Reshaping a nanobody against a TfoX N-terminal domain

A methionine on a loop, its flexible, greasy side chain within reach of a binder, is the landmark of this site on a TfoX N-terminal domain-containing protein from Alphaproteobacteria. Every structure and outcome here was computed, and none was tested at the bench.

The target sequence: MDDRLKTEWYKLVRAMMAAHSDIESGRMMSADALLCRGKVFVFFSTKGGGIGLGARVGREADVSMLGLSHWQHLAPFKTKPPMKDWIVVGEADQAQWRKVADHCYKKALKRT

The starting nanobody, numbered sequentially rather than by an antibody scheme: EVQLVESGGGLVQAGGSLRLSCVASGIDIENYIMAWYRQPPGNERDWVATIRDDDTEYADSVKGRFTVSRDNAKNTLYLQMNSLEPEDTATYYCWDFQDQIWGQGTLVTVSS

Predicted starting complex, target first:
């Protein structure tokens, strides 16, 4: 299961980097990540919300517009509320990972 | 405005110890995921250690030798480095996950 999702992550990495010359692969702490202008916008999440695509959607994002059914906010702290500007998109919505990553990339460009 | 300021770097002999500090302003580090990275001369920036709440995580290359901690009252992140080796020579940076902000760095040089 994890090997399949990691394979899908690498496919996403290749697709995003082929489409955009300003995307770099890298690390966010111990996790594999994609960066735009030095800032992580997606990463492969194994903590804080299950295994899936970690994605920086922003605090005021209406995630319902992304058409996802199996996602949650990133919750890296057991005793604190989830982080509203990040989500984890699980296996059930894996087909939507590219759409989510594209959305987050566009938002990353506007932040800089 | 969030600012992170590292200090405590310097020249130290192999086998020695050094304690780095990172003083934060504009955030309360108790509520943040904080990390140390390092950039060896001529190389990319590498992750070293992470602290969130009381949980810590370390890169394999530093496990057992380095300890990350914090003092919430002083809003300061620490990296205790023991059994230093010449390959630990690098500029050390602190980083916060939520804002993805870097400090200016502090240079550690380990001589043989």
């Amino acid at each position: 299961m994890d090997d399949r999702l990691k394979t899908e992550w690498y496919k996403l990495v290749r697709a995003m980097m082929a489409a955009h010359s300003d995307i770099e692969s890298g690390r966010m702490m111990s996790a594999d990540a994609l960066l735009c202008r030095g800032k992580v916008f997606v990463f492969f999440s194994t903590k804080g919300g299950g295994i899936g695509l970690g994605a920086r959607v922003g605090r005021e994002a209406d995630v319902s517009m992304l058409g996802l059914s199996h996602w949650q906010h990133l919750a890296p702290f057991k005793t604190k509320p989830p982080m509203k500007d990040w989500i984890v998109v699980g296996e059930a919505d894996q087909a939507q990972w590219r759409k989510v990553a594209d959305h987050c990339y566009k938002k990353a460009l506007k932040r800089t | 405005e969030v600012q992170l300021v590292e200090s405590g770097g310097g020249l130290v002999q192999a086998g020695g110890s050094l304690r780095l500090s990172c003083v934060a302003s504009g955030i309360d580090i108790e509520n943040y995921i904080m990390a140390w990275y390092r950039q060896p001369p001529g190389n990319e920036r590498d992750w070293v250690a992470t602290i969130r709440d009381d949980d810590t995580e370390y890169a394999d290359s530093v496990k057992g030798r380095f300890t990350v901690s914090r003092d919430n009252a002083k809003n300061t992140l620490y990296l205790q480095m023991n059994s230093l080796e010449p390959e630990d020579t690098a500029t050390y940076y602190c980083w916060d996950f939520q804002d993805q902000i870097w400090g200016q760095g502090t240079l550690v040089t380990v001589s043989s």

That methionine, the target's Met29, began surrounded by the nanobody's Ile33, Ala35, Trp47, Thr50, Trp95 and Phe97. CDR2 faced the target loop from Pro76 to Lys80, while CDR3 reached Met83, Lys39 and Val40. Each mutant was built on the best design so far, the incumbent, and compared with it. Mutated positions always belong to the nanobody, and the residues they touch to the target.

The first mutant, D53W, replaced a CDR2 aspartate that lay against Phe77 and formed a salt bridge with Lys80. It was predicted to bind worse and could not be placed reliably. A bulky, neutral indole cannot pair with a lysine's charge, which may have been the cost.

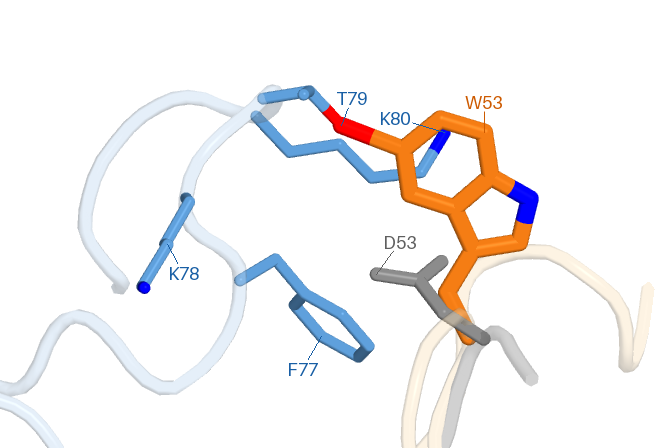
D53W near the target's Phe77 and Lys80, with the old side chain gray, the new one orange and target residues blue. In every panel, a dashed line is a polar contact in that particular model; the description keeps to bonds found in a majority of the models.

T50L, D53E and F97V came together. Thr50 had touched Met29, Asp53 had paired with Lys80, and Phe97 had rested among Met28, Met29, Leu74, Met83 and Trp86. The predicted loss was large, and the binding geometry uncertain. Valine would cover less of that hydrophobic patch, though any of the three could have been responsible.

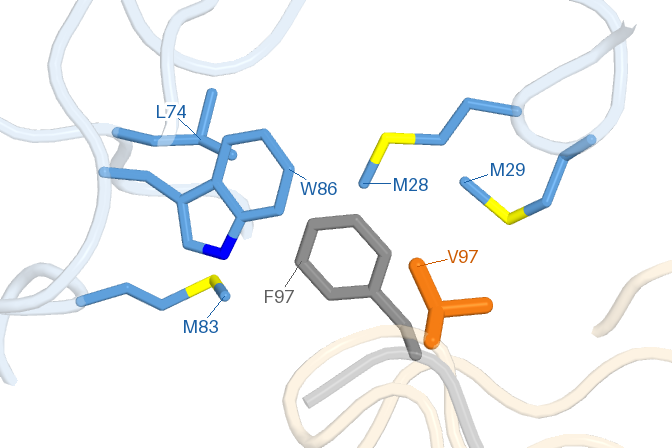
F97V with the target's Met28, Met29, Leu74, Met83 and Trp86.

Next, D53G, W95I and Q98H altered the partner of Lys80, a tryptophan against Met28 and Met29, and a glutamine against Met83. The modelled interface deteriorated sharply, with no trustworthy arrangement emerging. Losing a charge and a broad ring at once plausibly removed too much support.

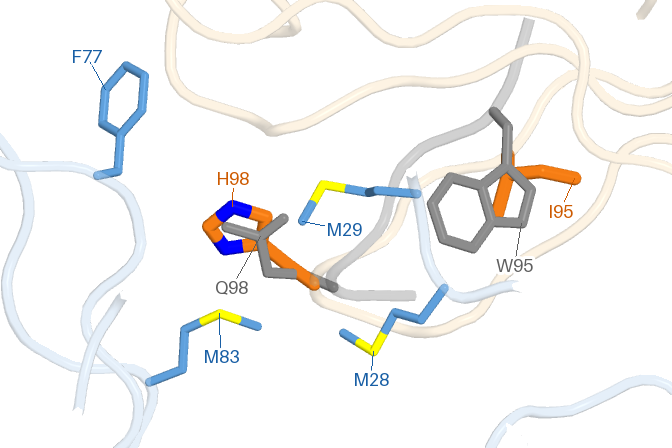
Q98H and W95I with the target's Met28, Met29, Phe77 and Met83.

Q98D changed only that CDR3 glutamine beside Met83. This mutant was predicted to bind far worse and found no dependable placement. Aspartate is shorter, and may have held its charge awkwardly close to a nonpolar surface.

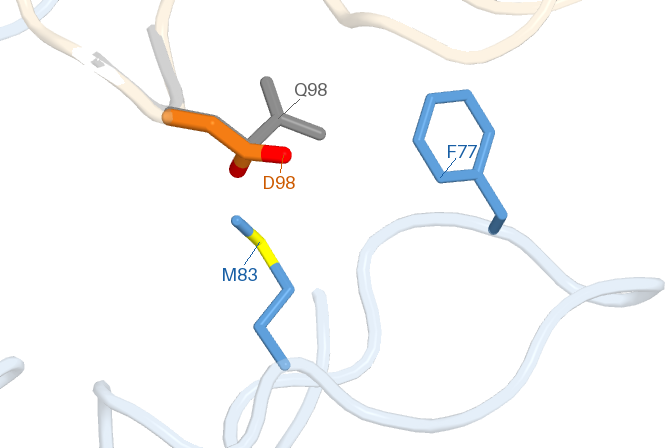
Q98D with the target's Phe77 and Met83.

D99G removed a CDR3 side chain at a position that only grazed Lys39. A predicted loss followed. Glycine grazed Lys39 too, so contacts did not explain it; a floppier loop is one possibility.

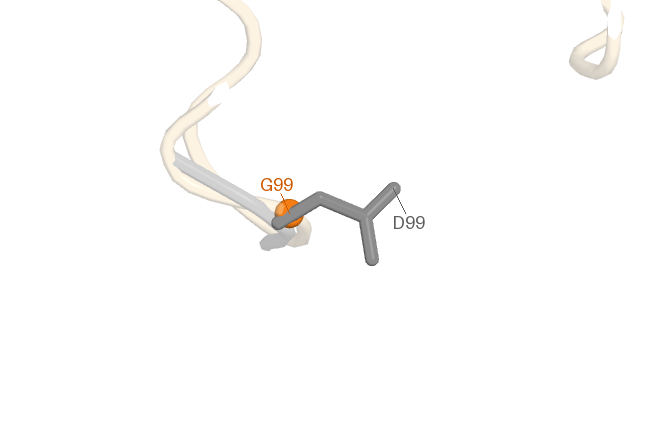
D99G, with no target residue near enough to draw.

T50N exchanged the CDR2 threonine against Met29 for an amide. The modelled interface improved, and this mutant became the incumbent. Asn50 still touched Met29, leaving no obvious reason for the gain.

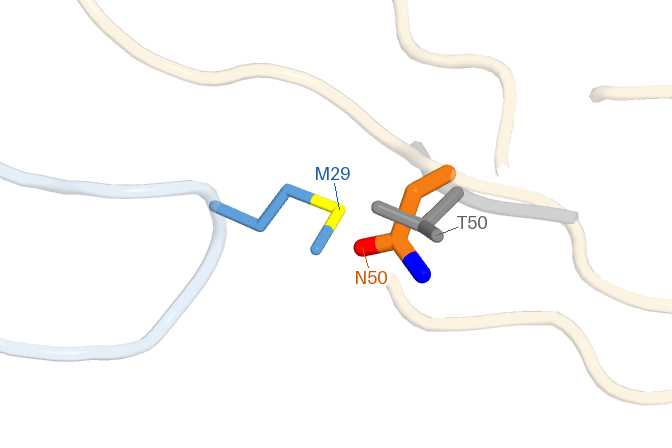
T50N beside the target's Met29.

D53N neutralized the aspartate that touched Phe77 and paired with Lys80. The mutant was predicted to bind worse. Asn53 stayed against Phe77, and the nanobody's Asn31 picked up a hydrogen bond to Lys80, but the salt bridge was gone. Because the shape barely changed, charge probably mattered in this setting.

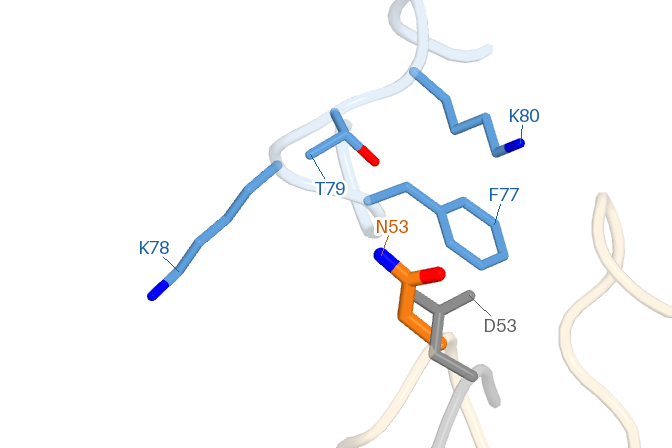
D53N beside the target's loop from Phe77 to Lys80.

D55E, F97L and D99E followed. Asp55 in CDR2 had no steady partner, Phe97 lay on Met28, Leu74, Met83 and Trp86, and Asp99 skimmed Lys39. The result was a predicted gain, and all three were carried forward. Glu55 formed a salt bridge with Lys78, and the backbone of Glu99 hydrogen-bonded to Lys39. Leu97 kept only Met28 and Met83, while the nanobody's Ala35 and Trp95 let go of Met29 and Met28, respectively. New polar contacts may have outweighed the lost packing, but no mutation could be credited alone.

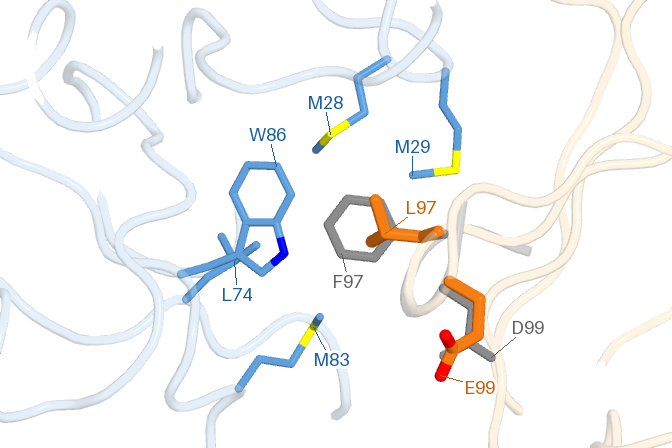
F97L and D99E, with the target's Met28, Met29, Leu74, Met83 and Trp86.

Then came R52F, D53N and Q98E. Arg52 had lain on Pro76 and Phe77; Asp53 had engaged Phe77, Thr79 and Lys80; Gln98 had touched Met83 and bonded to Arg56 through its backbone. This mutant was predicted to bind better and took over as incumbent. Phe52 settled against Phe77, Thr79 and Lys80, and Asn53 hydrogen-bonded to Thr79. Glu98 now supplied a salt bridge to Lys80, although Glu55 lost its own to Lys78. The nanobody's Ile33 shifted from Pro76 toward Lys80 and Met83. D53N had been a predicted loss alone, and was perhaps tolerable here because another acid served the lysine.

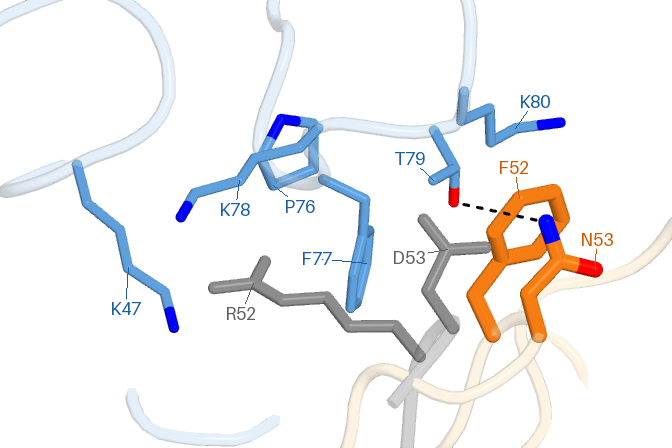
R52F and D53N with the target's Lys47 and the loop from Pro76 to Lys80.

L97R put a long, charged side chain where leucine had touched Met28 and Met83. A large predicted loss resulted. Arg97 kept both partners and even added Met29, but burying a charge among methionines was probably expensive. More contact need not mean a better interface.

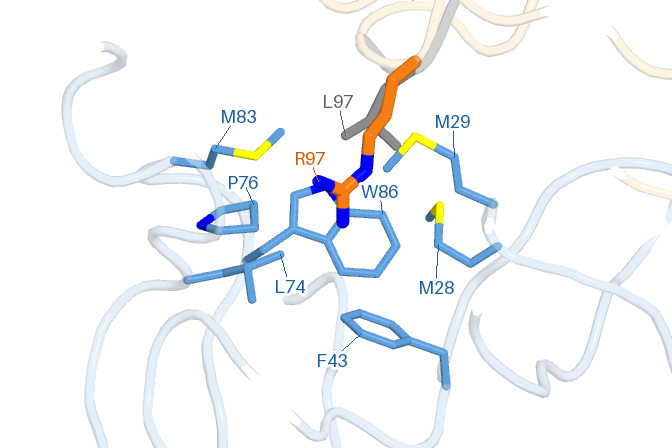
L97R among the target's Met28, Met29, Phe43, Leu74, Met83 and Trp86.

N50R, E55L and L97Q were combined next. Asn50 had touched Met29, Leu97 had touched Met28 and Met83, and Glu55 had lain along Phe77 and Lys78, hydrogen-bonding to the Lys78 backbone and to Thr79. The modelled interface deteriorated severely, and its geometry became unclear. Polar groups had been placed on greasy surfaces and a greasy one on a polar loop, any of which could have hurt.

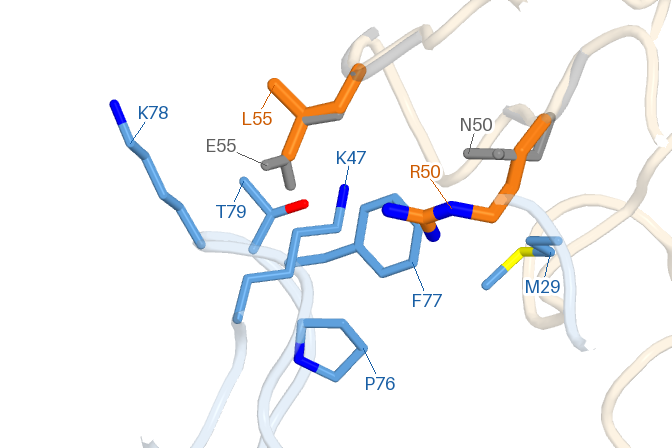
E55L and N50R laid onto the earlier design's pose, with the target's Met29, Lys47 and Pro76 to Thr79.

I29F altered a CDR1 residue with no lasting target contact. It brought a predicted gain and joined the incumbent. The nanobody's Phe29 made no steady contact either, and its Tyr37 stopped packing against the target's Arg27. Contacts did not account for the gain, though the ring might have steadied CDR1.

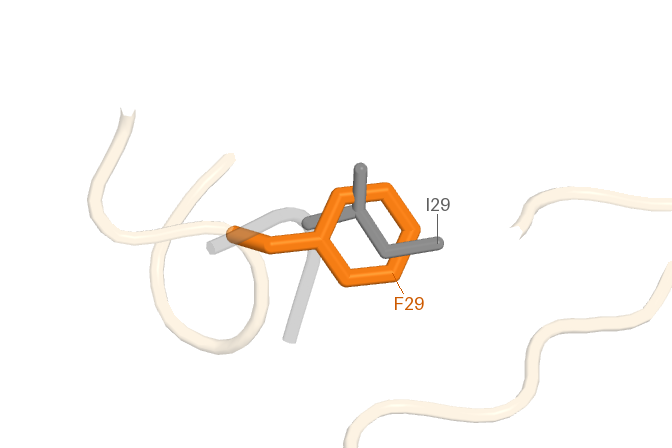
I29F, with no target residue close enough to show.

N50L, E57N and E98D replaced the asparagine on Met29, a glutamate bonded to Ser30 and Lys47, and the glutamate engaging Arg56, Lys80 and Met83. The mutant was predicted to bind much worse, with no credible docking. Both salt bridges were at risk, and Asp98 had already fared poorly alone, but the blame could not be divided.

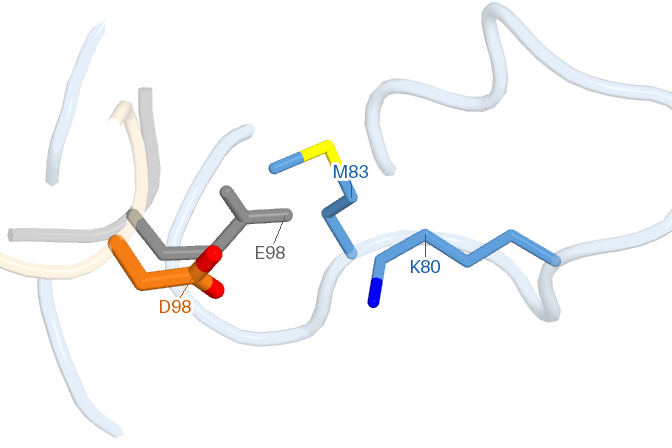
E98D with the target's Lys80 and Met83.

F52W enlarged the ring lying against Phe77, Thr79 and Lys80. The modelled interface deteriorated markedly. Trp52 kept Phe77 but moved toward Lys47 and Pro76, bonding to the latter's backbone. The nanobody's Ile33 lost Lys80 and Met83, its Asn53 lost Thr79, and its Glu98 neared the target's like-charged Asp85. The larger ring apparently disturbed the fit of its neighbors.

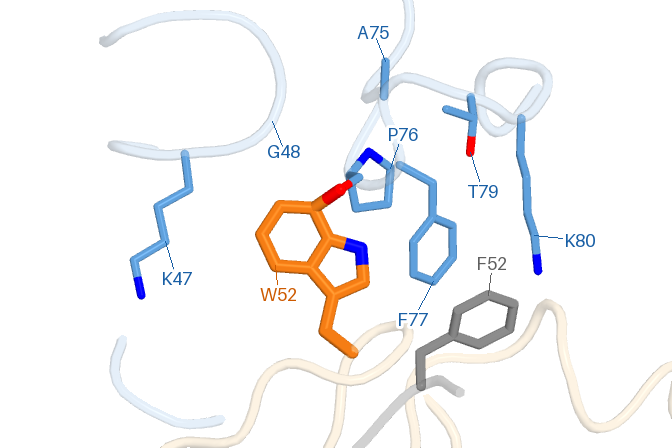
F52W with the target's Lys47, Pro76, Phe77, Thr79 and Lys80.

N50S shortened the side chain against Met29. Predicted binding was essentially unchanged, and the incumbent stayed. Ser50 kept the contact, while the nanobody's Leu97 gained Trp86 and its Ile33 lost Met83. Either small polar residue seemed to fit.

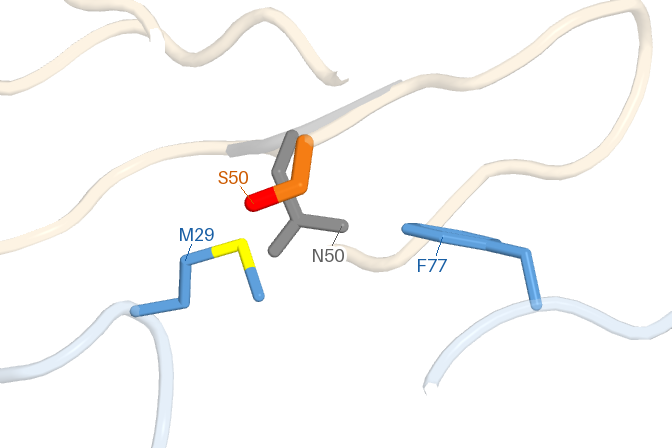
N50S with the target's Met29 and Phe77.

L97I moved the branch point of the side chain on Met28 and Met83. This produced a predicted loss. Ile97 retained both methionines, but neighboring Glu98 left Lys80 and Met83 and approached the target's Asp85. Branching near the backbone may have nudged CDR3 out of position.

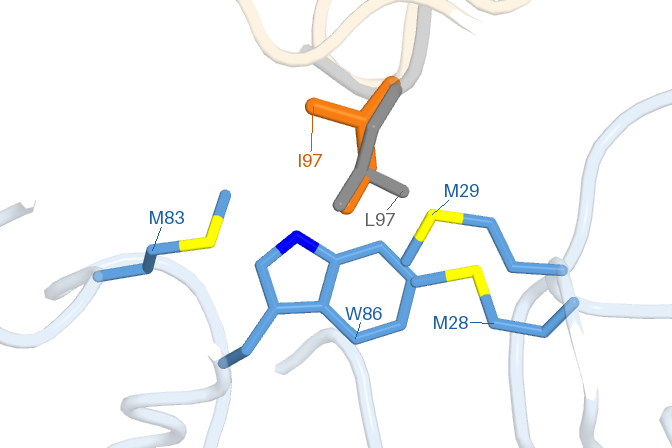
L97I with the target's Met28, Met29, Met83 and Trp86.

I33W, N53H and Q100Y introduced three rings. Ile33 in CDR1 had touched Met29, Phe77, Lys80 and Met83; Asn53 had bonded to Thr79; Gln100 in CDR3 had lain on Lys39 and Val40, bonding to the valine's backbone. The predicted loss was steep, and the complex was not reliably defined. Crowding was a plausible cause, though no single mutation was isolated.

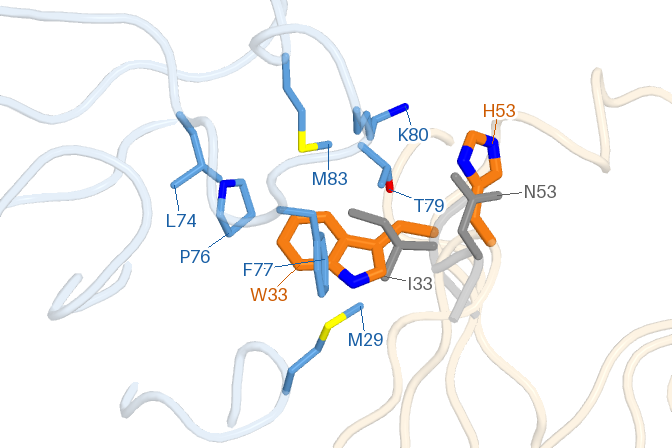
I33W and N53H with the target's Met29, Phe77, Thr79, Lys80 and Met83.

F52V shrank the side chain against Phe77, Thr79 and Lys80. The mutant was predicted to bind worse. Val52 merely brushed Pro76, and the nanobody's Glu55 lost hold of Lys78, despite contacts gained elsewhere with Met29 and Lys39. Valine was probably too short to support this target loop.

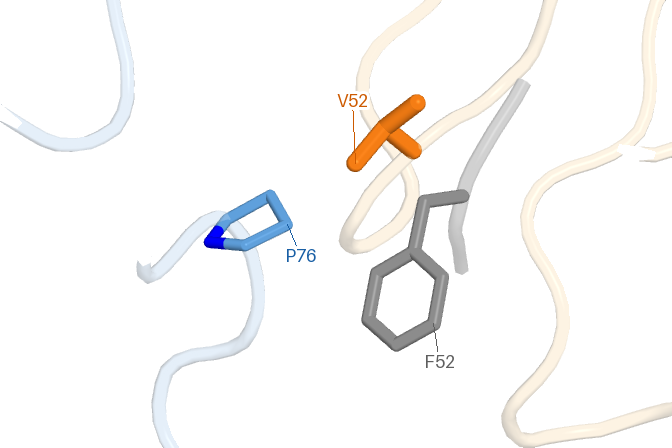
F52V near the target's Pro76, with the old binder laid onto the new pose.

N31L, F52Y and L97F changed a CDR1 residue whose backbone bonded to Lys80, the ring on Phe77, Thr79 and Lys80, and the leucine on Met28 and Met83. The modelled interface deteriorated greatly. Phe97 added Trp86, but Leu31 scarcely reached Lys80, Tyr52 kept only Phe77, and the nanobody's Ile33 and Glu55 lost Lys80 and Lys78, respectively. A looser hold on that loop was the likely cost, whichever mutation caused it.

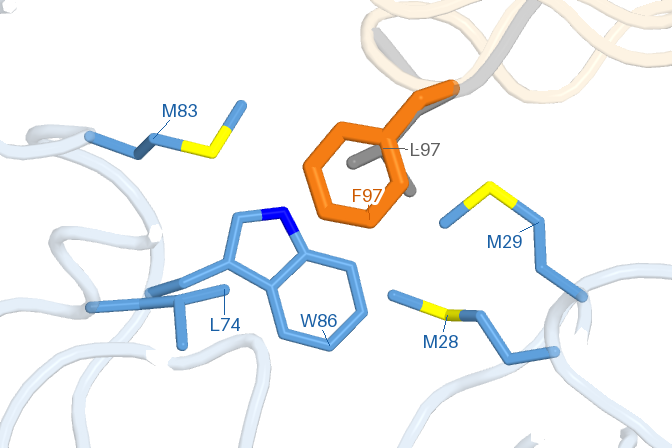
L97F with the target's Met28, Met29, Leu74, Met83 and Trp86.

The best design overall carried I29F, T50N, R52F, D53N, D55E, F97L, Q98E and D99E. It was predicted to bind far better than the start, with a confidently modelled interface.

Its sequence: EVQLVESGGGLVQAGGSLRLSCVASGIDFENYIMAWYRQPPGNERDWVANIFNDETEYADSVKGRFTVSRDNAKNTLYLQMNSLEPEDTATYYCWDLEEQIWGQGTLVTVSS

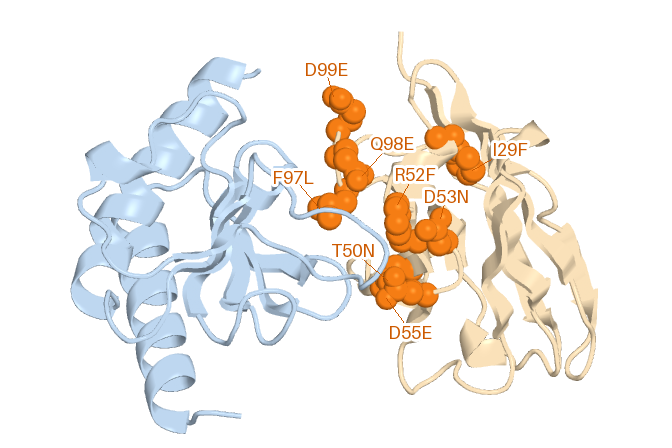
The final complex, with the target pale blue, the nanobody pale orange and side chains differing from the start as orange spheres.

For this target, the predictions favored a hydrophobic center with polar edges. The target's Met29 was enclosed by the nanobody's Ile33, Trp47, Trp95 and a small polar residue at 50, with Tyr37 bonding to its backbone. The target's Met28 and Met83 suited leucine at 97 better than isoleucine or arginine. Its loop from Phe77 to Lys80 suited phenylalanine at 52 better than tryptophan or valine, with Asn53 and Glu55 supplying hydrogen bonds. At the rim, the nanobody's Glu98 and Glu57 paired with the target's Lys80 and Lys47, and Gln100 held the Val40 backbone, although these roles were not tested singly in the final design. Away from the target, phenylalanine was preferred to isoleucine at nanobody position 29. The predictions argued against burying a charge among the methionines, placing aspartate at 98 or glycine at 99, and leaving the target's Lys80 without an acidic partner.